The target is a putative phage tail protein.

Target sequence: MAGAFTVVNLSQLPAPNVVESLDFETILAAMIADLQERDPTFTALVESDPAYKVLEVCAYRELLMRHRVNEAAKAIMLAYATGSDLDQLGANVNVERQTITPADPDAVPPVAAVMESDDDFRARIQLSPEAYTTAGSEGSYVFHALGADPDVKDVQPVSPTPGVVVVYVLSRTGDGTAPESLLENVNTTLNAETVRPMTDQVQVQSAIIVPYNIEAELTLYPGPDATVVLQSAIDAVTAYAETQRRIGYDVTLSGLYHALHQPGVQNVNLISPTESLVIGDGQASYCTSIAVNAAGETDV

Starting minibinder sequence: SEEKRRIREAAAARIAELLEEIEARIQRLEAAQEAAPGSDETDQEILALAEQIRESISEIIDNLVIIYRNQ

Computed backbone of the complex, before any changes:
């Protein structure tokens, strides 16, 4: 598919401005020069000439077009940035990557810090305009809650009645139940006068944890690497369980079957759960154990 | 002459049409930016719209030459 990238490539655009200067007089002068190149008899163009005024309209509309293109390219840069490039985009809007778990230099071998993922960090950067423009918006509460403590894995504000906001907090630690100290940090942050409108009553509480376990038996095709196939299924379903560990994210039977049915698996017998977990507002799933075993082999 | 007047009027009408087309395309740029930032389809649309605006401006300049030469 050779033509998949014949369209815009962001690496071809300069940052932070993707279009040349946003200067009206420069654009207008270029258009006057272009007119004169097409017909050199244009010699003394004055501001009262109808041609000059038409070029002024064109120059202003080109300026607007350049502005729109530049803003679109900035959004695209955020979508694709990783690592230190993403760190720079965050710095431009005063959002800093969080340290999830501090380094442990006393460990053997020494353990490096665990940092906020690119995806989590990008989401906070995307939310940062809400913090600066709209006090009390859902995005503002989410932005500030996520930034209040690195142990905040996920947040959901819910407004059961006007003027009341319940902010559910999922911890990265344990089963996700937010400890009192985490709730206090989030509550302090959200009740600051620069965050909370005077008319809002903010209540911070832990997400409700919905536990489940995964138990499955796999029928494998015969082969030399049955252990590798089994481990692949375990890894995939473990990753699925973690991906779905967000407030309001369901755990579906189809998702579990899809994760377990790796290459080399003929059949999946899912013993637990027996039904999809429907996860509501303020709830998050937690997988308590994973037991995936081979039941036997078949040629078919 | 009357022929020159008709030529100038046709060119002026074309300029007016092109200015309306440019405005419509600027609105589509804004809409594309809001709808799906970061997709390959959105990137292609933004650049296509920008090229179309510049082509319309180039055609406006041509029609200014036509008006001037038929004074």
């Amino acid at each position: 598919m050779a033509g998949a990238f014949t369209v815009v490539n962001l690496s071809q655009l300069p940052a932070p401005n993707v279009v040349e200067s946003l200067d009206f007089e420069t654009i207008l002068a270029a258009m006057i020069a272009d007119l004169q190149e097409r017909d050199p008899t244009f010699t003394a163009l004055v501001e009262s000439d109808p041609a000059y005024k038409v070029l002024e309209v064109c120059a202003y509309r080109e300026l607007l077009m350049r502005h729109r293109v530049n803003e679109a390219a900035k959004a695209i840069m955020l979508a694709y940035a990783t690592g230190s490039d993403l760190d720079q985009l965050g710095a431009n809007v005063n959002v800093e990557r969080q340290t999830i778990t501090p380094a442990d230099p006393d460990a053997v071998p020494p353990v490096a810090a665990v940092m906020e993922s690119d995806d989590d960090f990008r989401a906070r950067i995307q939310l940062s305009p809400e913090a600066y423009t709209t006090a009390g918006s859902e995005g503002s509460y989410v932005f500030h809650a996520l930034g209040a403590d690195p142990d905040v894995k996920d947040v959901q504000p819910v407004s059961p009645t006007p003027g009341v906001v319940v902010v559910y907090v999922l911890s990265r630690t344990g089963d996700g139940t937010a400890p009192e100290s985490l709730l206090e940090n989030v509550n302090t942050t959200l009740n600051a006068e620069t965050v909370r409108p005077m008319t809002d009553q903010v209540q911070v509480q832990s997400a409700i944890i919905v536990p489940y376990n995964i138990e499955a038996e796999l029928t494998l095709y015969p082969g030399p690497d049955a252990t590798v196939v089994l481990q692949s299924a375990i890894d995939a379903v473990t990753a699925y369980a973690e991906t779905q560990r967000r407030i309001g994210y369901d755990v579906t039977l189809s998702g579990l079957y899809h994760a377990l049915h790796q290459p080399g698996v003929q059949n999946v017998n899912l013993i637990s759960p027996t039904e999809s977990l429907v996860i509501g507002d303020g709830q998050a799933s937690y997988c308590t154990s994973i037991a995936v075993n081979a039941a036997g082999e078949t040629d078919v | 002459s009357e022929e020159k007047r008709r030529i100038r009027e046709a060119a002026a009408a074309r300029i007016a049409e092109l200015l309306e087309e440019i405005e419509a395309r600027i609105q589509r740029l804004e809409a594309a930016q809001e709808a799906a930032p970061g997709s390959d389809e959105t990137d292609q649309e933004i650049l296509a719209l920008a090229e179309q605006i510049r082509e319309s401006i180039s055609e406006i300049i041509d029609n200014l030459v036509i008006i001037y030469r038929n004074q």

Nothing here has been measured: all structures and effects on binding are computed predictions.

## Mutant 1: L19W

Against the target, the L19W mutant is predicted to perform worse than the starting design, which remains the reference. Leu19, in the binder's first helix, has a backbone hydrogen bond with target Arg61. With tryptophan there, no reliable binding arrangement emerges, perhaps because the rigid ring system is too bulky.

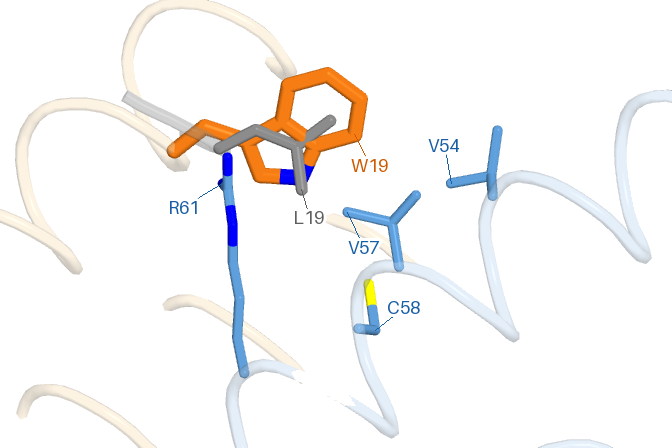
L19W, with the old side chain in gray, the new one in orange, and target Val54, Val57, Cys58 and Arg61 in blue. Dashes in these pictures mark polar contacts in a single prediction; the description keeps to bonds found in a majority of the models.

## Mutant 2: L19M

With L19M, predicted binding stays put. The flexible methionine rests against target Val57 and Cys58, but the hydrogen bond with target Arg61 goes, and binder Gln33 leaves target Ala72. Gains and losses seem to cancel, so Leu19 stays.

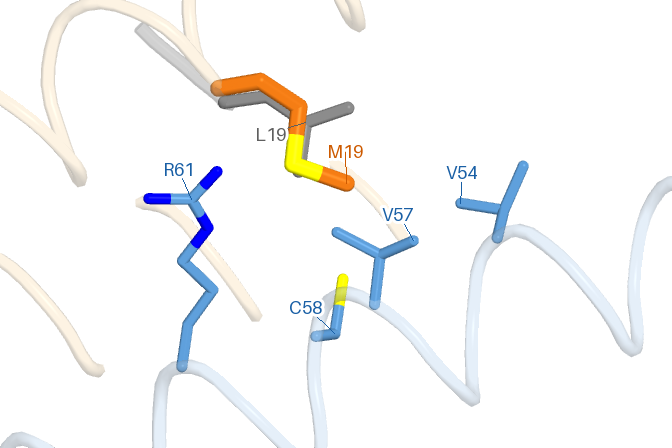
L19M beside target Val54, Val57, Cys58 and Arg61.

## Mutant 3: Y68N

The Y68N replacement is computed to be strongly affinity-enhancing. Tyr68, near the end of the binder's second helix, lies against target Phe42. Asparagine keeps that contact and adds hydrogen bonds to Asp39 and Thr41 in the same target loop, suggesting that a short amide suits these polar neighbours better than a large ring.

Binder Arg69 also gains a hydrogen bond to the backbone of target Arg38, although some packing against target Met65 and Ala72 is lost. This mutant becomes the reference.

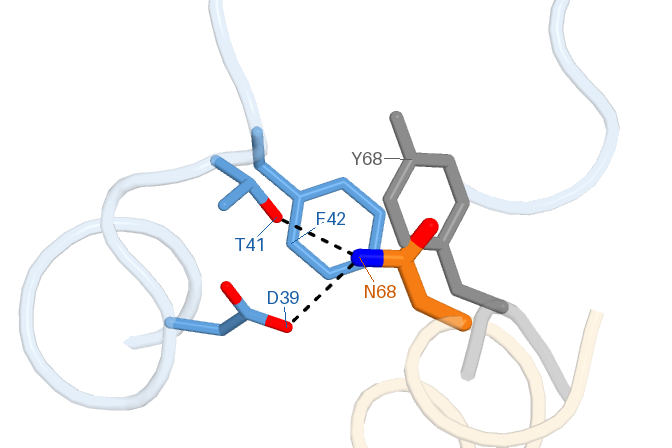
Y68N with target Asp39, Thr41 and Phe42.

## Mutant 4: I61Y

With I61Y, the binder is expected to rank far below the reference. Binder Ile61 nestles against Asp34, Leu35 and Arg38 on a target helix, whereas the mutant cannot be placed with confidence. The site probably lacks room for an aromatic ring, and Ile61 is retained.

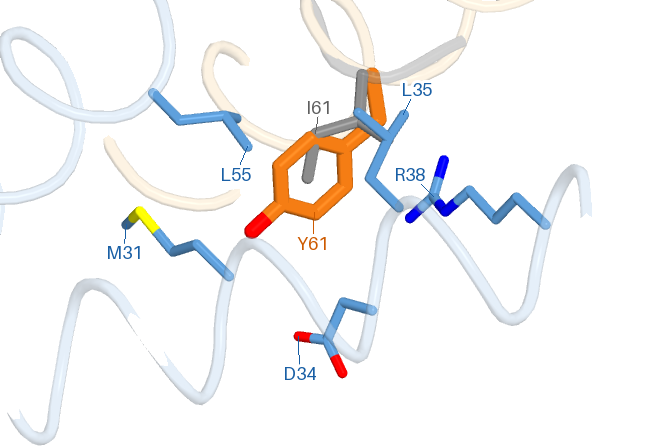
I61Y among target Met31, Asp34, Leu35, Arg38 and Leu55.

## Mutant 5: L49I

The L49I mutant is modelled to perform on par with the reference. Neither side chain makes a lasting target contact from this spot on the binder's second helix, which may be why swapping the isomers matters little. The replacement is not kept.

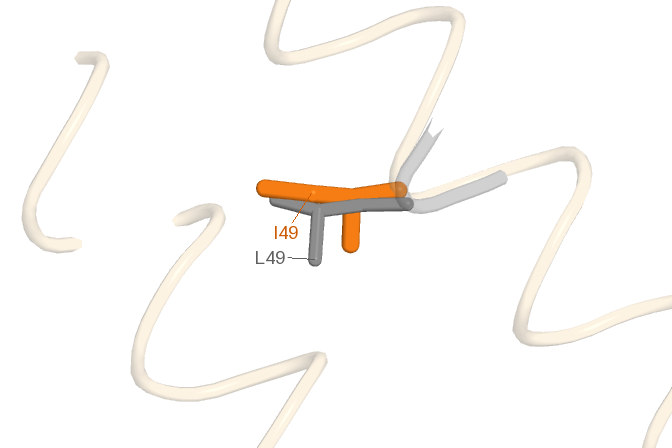
L49I, with no target residue near enough to draw.

## Mutant 6: E23W

Predicted binding goes up with E23W. Glu23, in the binder's first helix, forms a salt bridge with target Arg61, while tryptophan lies against both that arginine and target Leu64. Binder Ile26 and Leu29 also pick up contacts with target Leu64 and Met65, respectively.

Arginine offers a hydrocarbon stem and a flat face as well as a charge, and covering it may be worth more here than pairing with it. E23W joins Y68N in the reference.

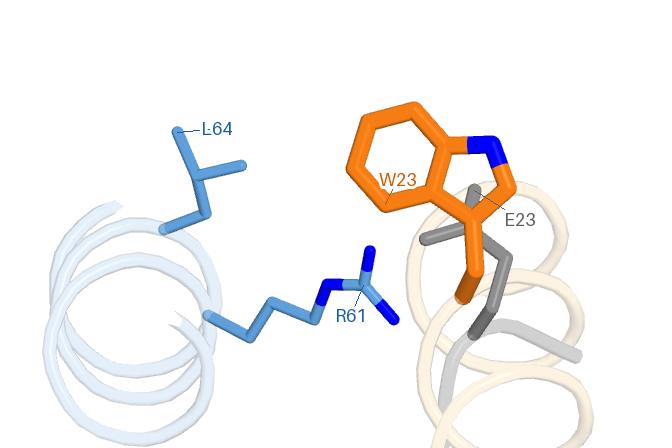
E23W next to target Arg61 and Leu64.

## Mutant 7: L29P/L47A

The L29P/L47A pair is predicted to be sharply affinity-reducing. In the reference, binder Leu29 touches target Met65 and Arg68, and binder Leu47 touches target Leu13. The mutant yields no dependable complex and is dropped. Proline may disrupt the first helix, and alanine removes hydrophobic surface from the second, but their effects cannot be separated.

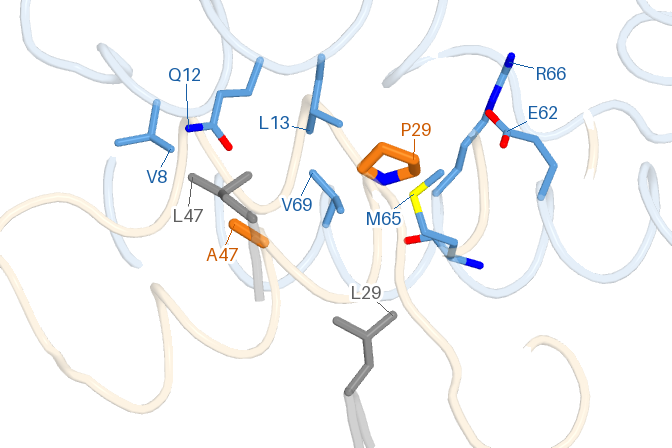
L29P/L47A overlaid on the reference pose, with target residues including Leu13, Met65 and Val69.

## Mutant 8: R54W

With R54W, the binder ranks below the reference in predicted binding. Binder Arg54 forms a salt bridge with target Glu62 and leans on target Met65, though it sits near the like charge of target Arg66. Tryptophan keeps only the methionine contact. Meanwhile, binder Ile57 loses target Cys58, and binder Gln33 gains a hydrogen bond to the backbone of target Arg68. The salt bridge appears to outweigh the nearby repulsion, and Arg54 stays.

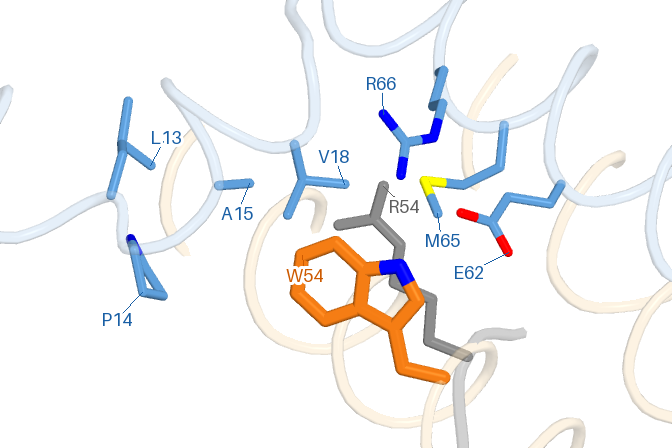
R54W with target residues including Glu62, Met65 and Arg66.

## Mutant 9: I26L

Against the target, the I26L mutant is expected to perform about as well as the reference. Leucine preserves the isoleucine's contacts with target Arg61 and Leu64 and also reaches target Met65, but binder Leu29 loses that same methionine. Packing seems merely redistributed, and the reference is unchanged.

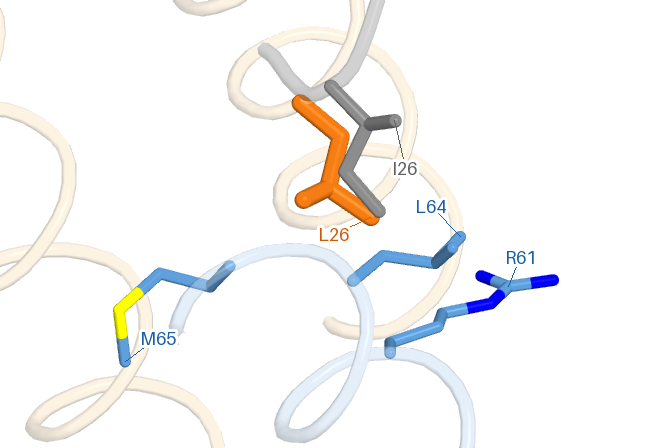
I26L beside target Arg61, Leu64 and Met65.

## Mutant 10: L47E

Computed binding holds level with L47E. Binder Leu47 touches target Leu13, whereas glutamate finds no steady partner. That hydrophobic contact therefore seems to contribute little. The replacement is not carried forward.

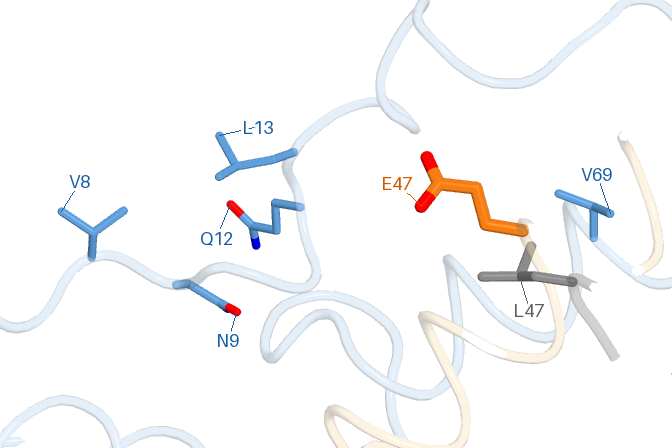
L47E with target Val8, Asn9, Gln12, Leu13 and Val69.

## Mutant 11: L64S

L64S is modelled as strongly affinity-reducing. Binder Leu64 sits on a hydrophobic patch made of target Ala51, Val54 and Leu55, and with serine the binder has no convincing placement. A small polar side chain presumably cannot cover this patch, so the leucine remains.

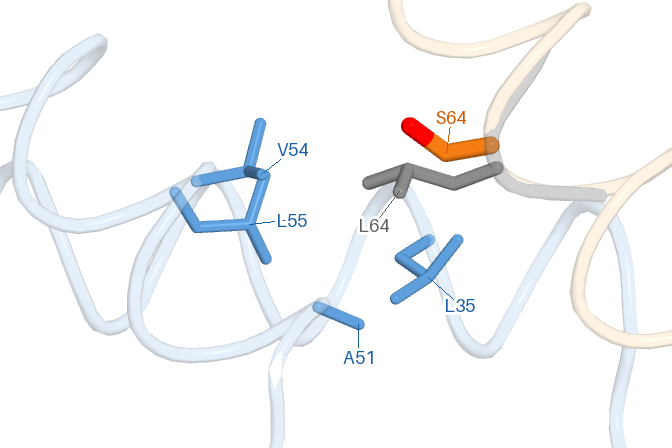
L64S overlaid on the reference pose, with target Leu35, Ala51, Val54 and Leu55.

## Mutant 12: S58F/I60M

With S58F/I60M, the binder is predicted to rank far below the reference. Binder Ser58 hydrogen-bonds to target Arg38, and binder Ile60 rests on target Cys58. The mutant's binding geometry is uncertain. Phenylalanine lacks the serine's hydroxyl and may crowd the arginine, but either replacement could be responsible, and neither is kept.

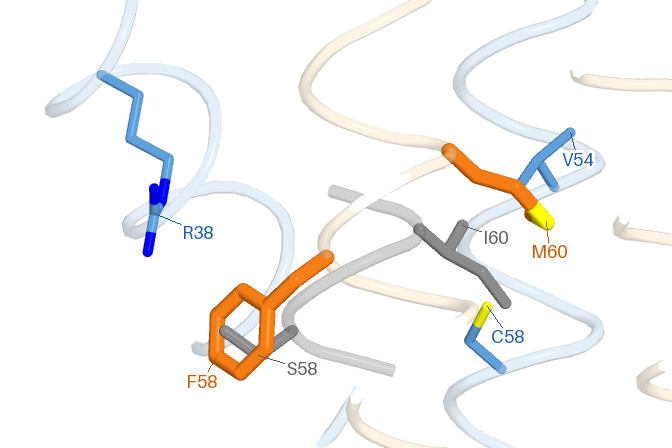
S58F/I60M near target Arg38, Val54 and Cys58.

## Mutant 13: I61M

The I61M mutant is computed to perform on par with the reference. Methionine keeps the contacts with target Asp34, Leu35 and Arg38 and extends to target Met31 and Leu55. Binder Leu64 gains target Leu35, while binder Arg69 loses its hydrogen bond to the target backbone. A flexible chain apparently fits where tyrosine does not, but brings no net benefit, so Ile61 stays.

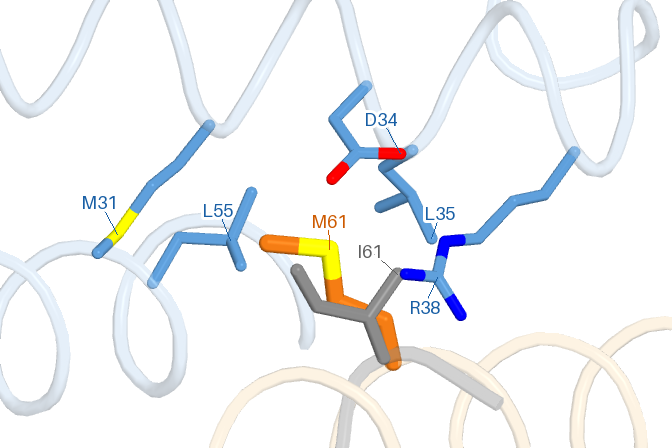
I61M among target Met31, Asp34, Leu35, Arg38 and Leu55.

## Mutant 14: A50Y

Predicted binding goes down with A50Y. Binder Ala50 touches only target Met65. Tyrosine also reaches target Glu62, Arg66 and Val69 and hydrogen-bonds to the glutamate, and binder Ile26, Gln33 and Asp43 gain contacts too.

However, binder Trp23, Leu29 and Arg54 lose their packing against target Leu64, Arg68 and Met65, respectively. The large ring may win its contacts by displacing more useful ones. Ala50 is retained.

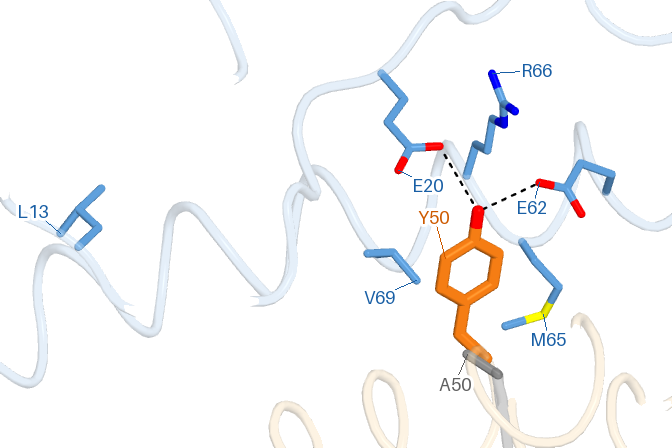
A50Y with target residues including Glu62, Met65, Arg66 and Val69.

## Mutant 15: L29M/D43F

The L29M/D43F pair is predicted to enhance affinity. Binder Met29 keeps the leucine's contacts with target Met65 and Arg68. Early in the binder's second helix, Asp43 touches only target Ile76, whereas Phe43 covers target Ala72, Ala73 and Ile76. Binder Leu47 loses target Leu13.

A nonpolar ring plausibly suits this hydrophobic stretch better than a carboxylate, but neither replacement is tested alone, so the credit belongs to the pair. Both are carried forward.

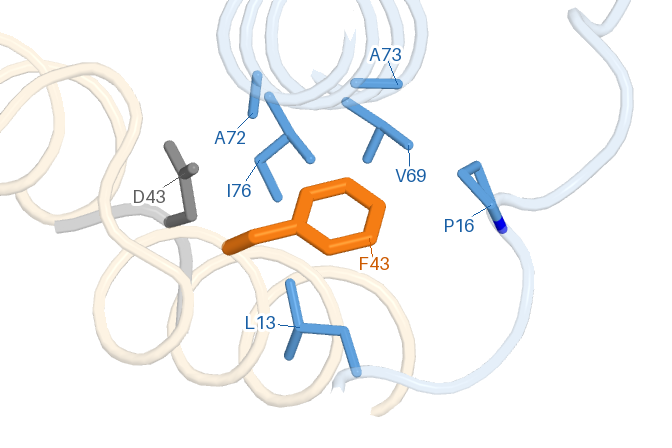
D43F with target residues including Val69, Ala72, Ala73 and Ile76.

## The resulting design

The best design overall carries E23W/L29M/D43F/Y68N. It is predicted to bind far better than the starting design, and its interface is modelled with confidence.

Final sequence: SEEKRRIREAAAARIAELLEEIWARIQRMEAAQEAAPGSDETFQEILALAEQIRESISEIIDNLVIINRNQ

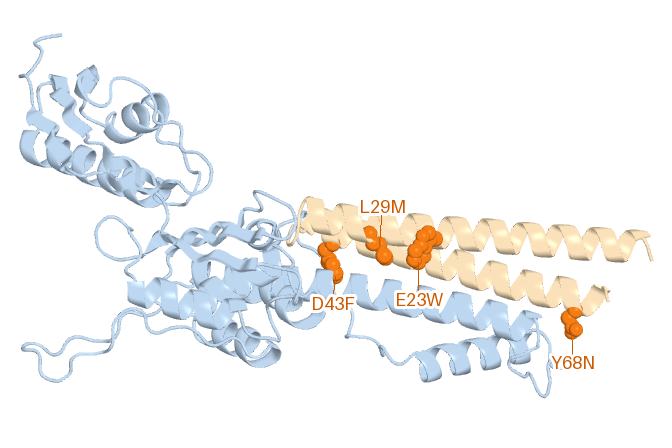
The whole final complex, with the target in pale blue, the binder in pale orange and the side chains that differ from the start as orange spheres.

## What this target wants

The predictions favor hydrophobic side chains along the target's helices. On the binder's first helix, Trp23, Ile26 and Met29 cover target Arg61, Leu64, Met65 and Arg68. On its second, Phe43, favored in combination with Met29, covers the surface around target Ile76. Binder position 61 suits isoleucine or methionine beside target Leu35, and binder Leu64 covers target Ala51, Val54 and Leu55.

Polar side chains are favored where they have specific partners. Binder Asn68 hydrogen-bonds to target Asp39 and Thr41, and binder Arg54 pairs with target Glu62 and, in the final model, Glu20. That model also retains binder Ser58 and Asp62 at target Arg38 and binder Glu30 at target Arg68, though none of these is tested alone.

The predictions disfavor large aromatic rings at binder positions 19, 50, 54 and 61, a small polar residue at 64, and the pairs L29P/L47A and S58F/I60M. Extra contacts alone are a poor guide: a replacement seems to help when it matches both the chemistry of its patch and the space available.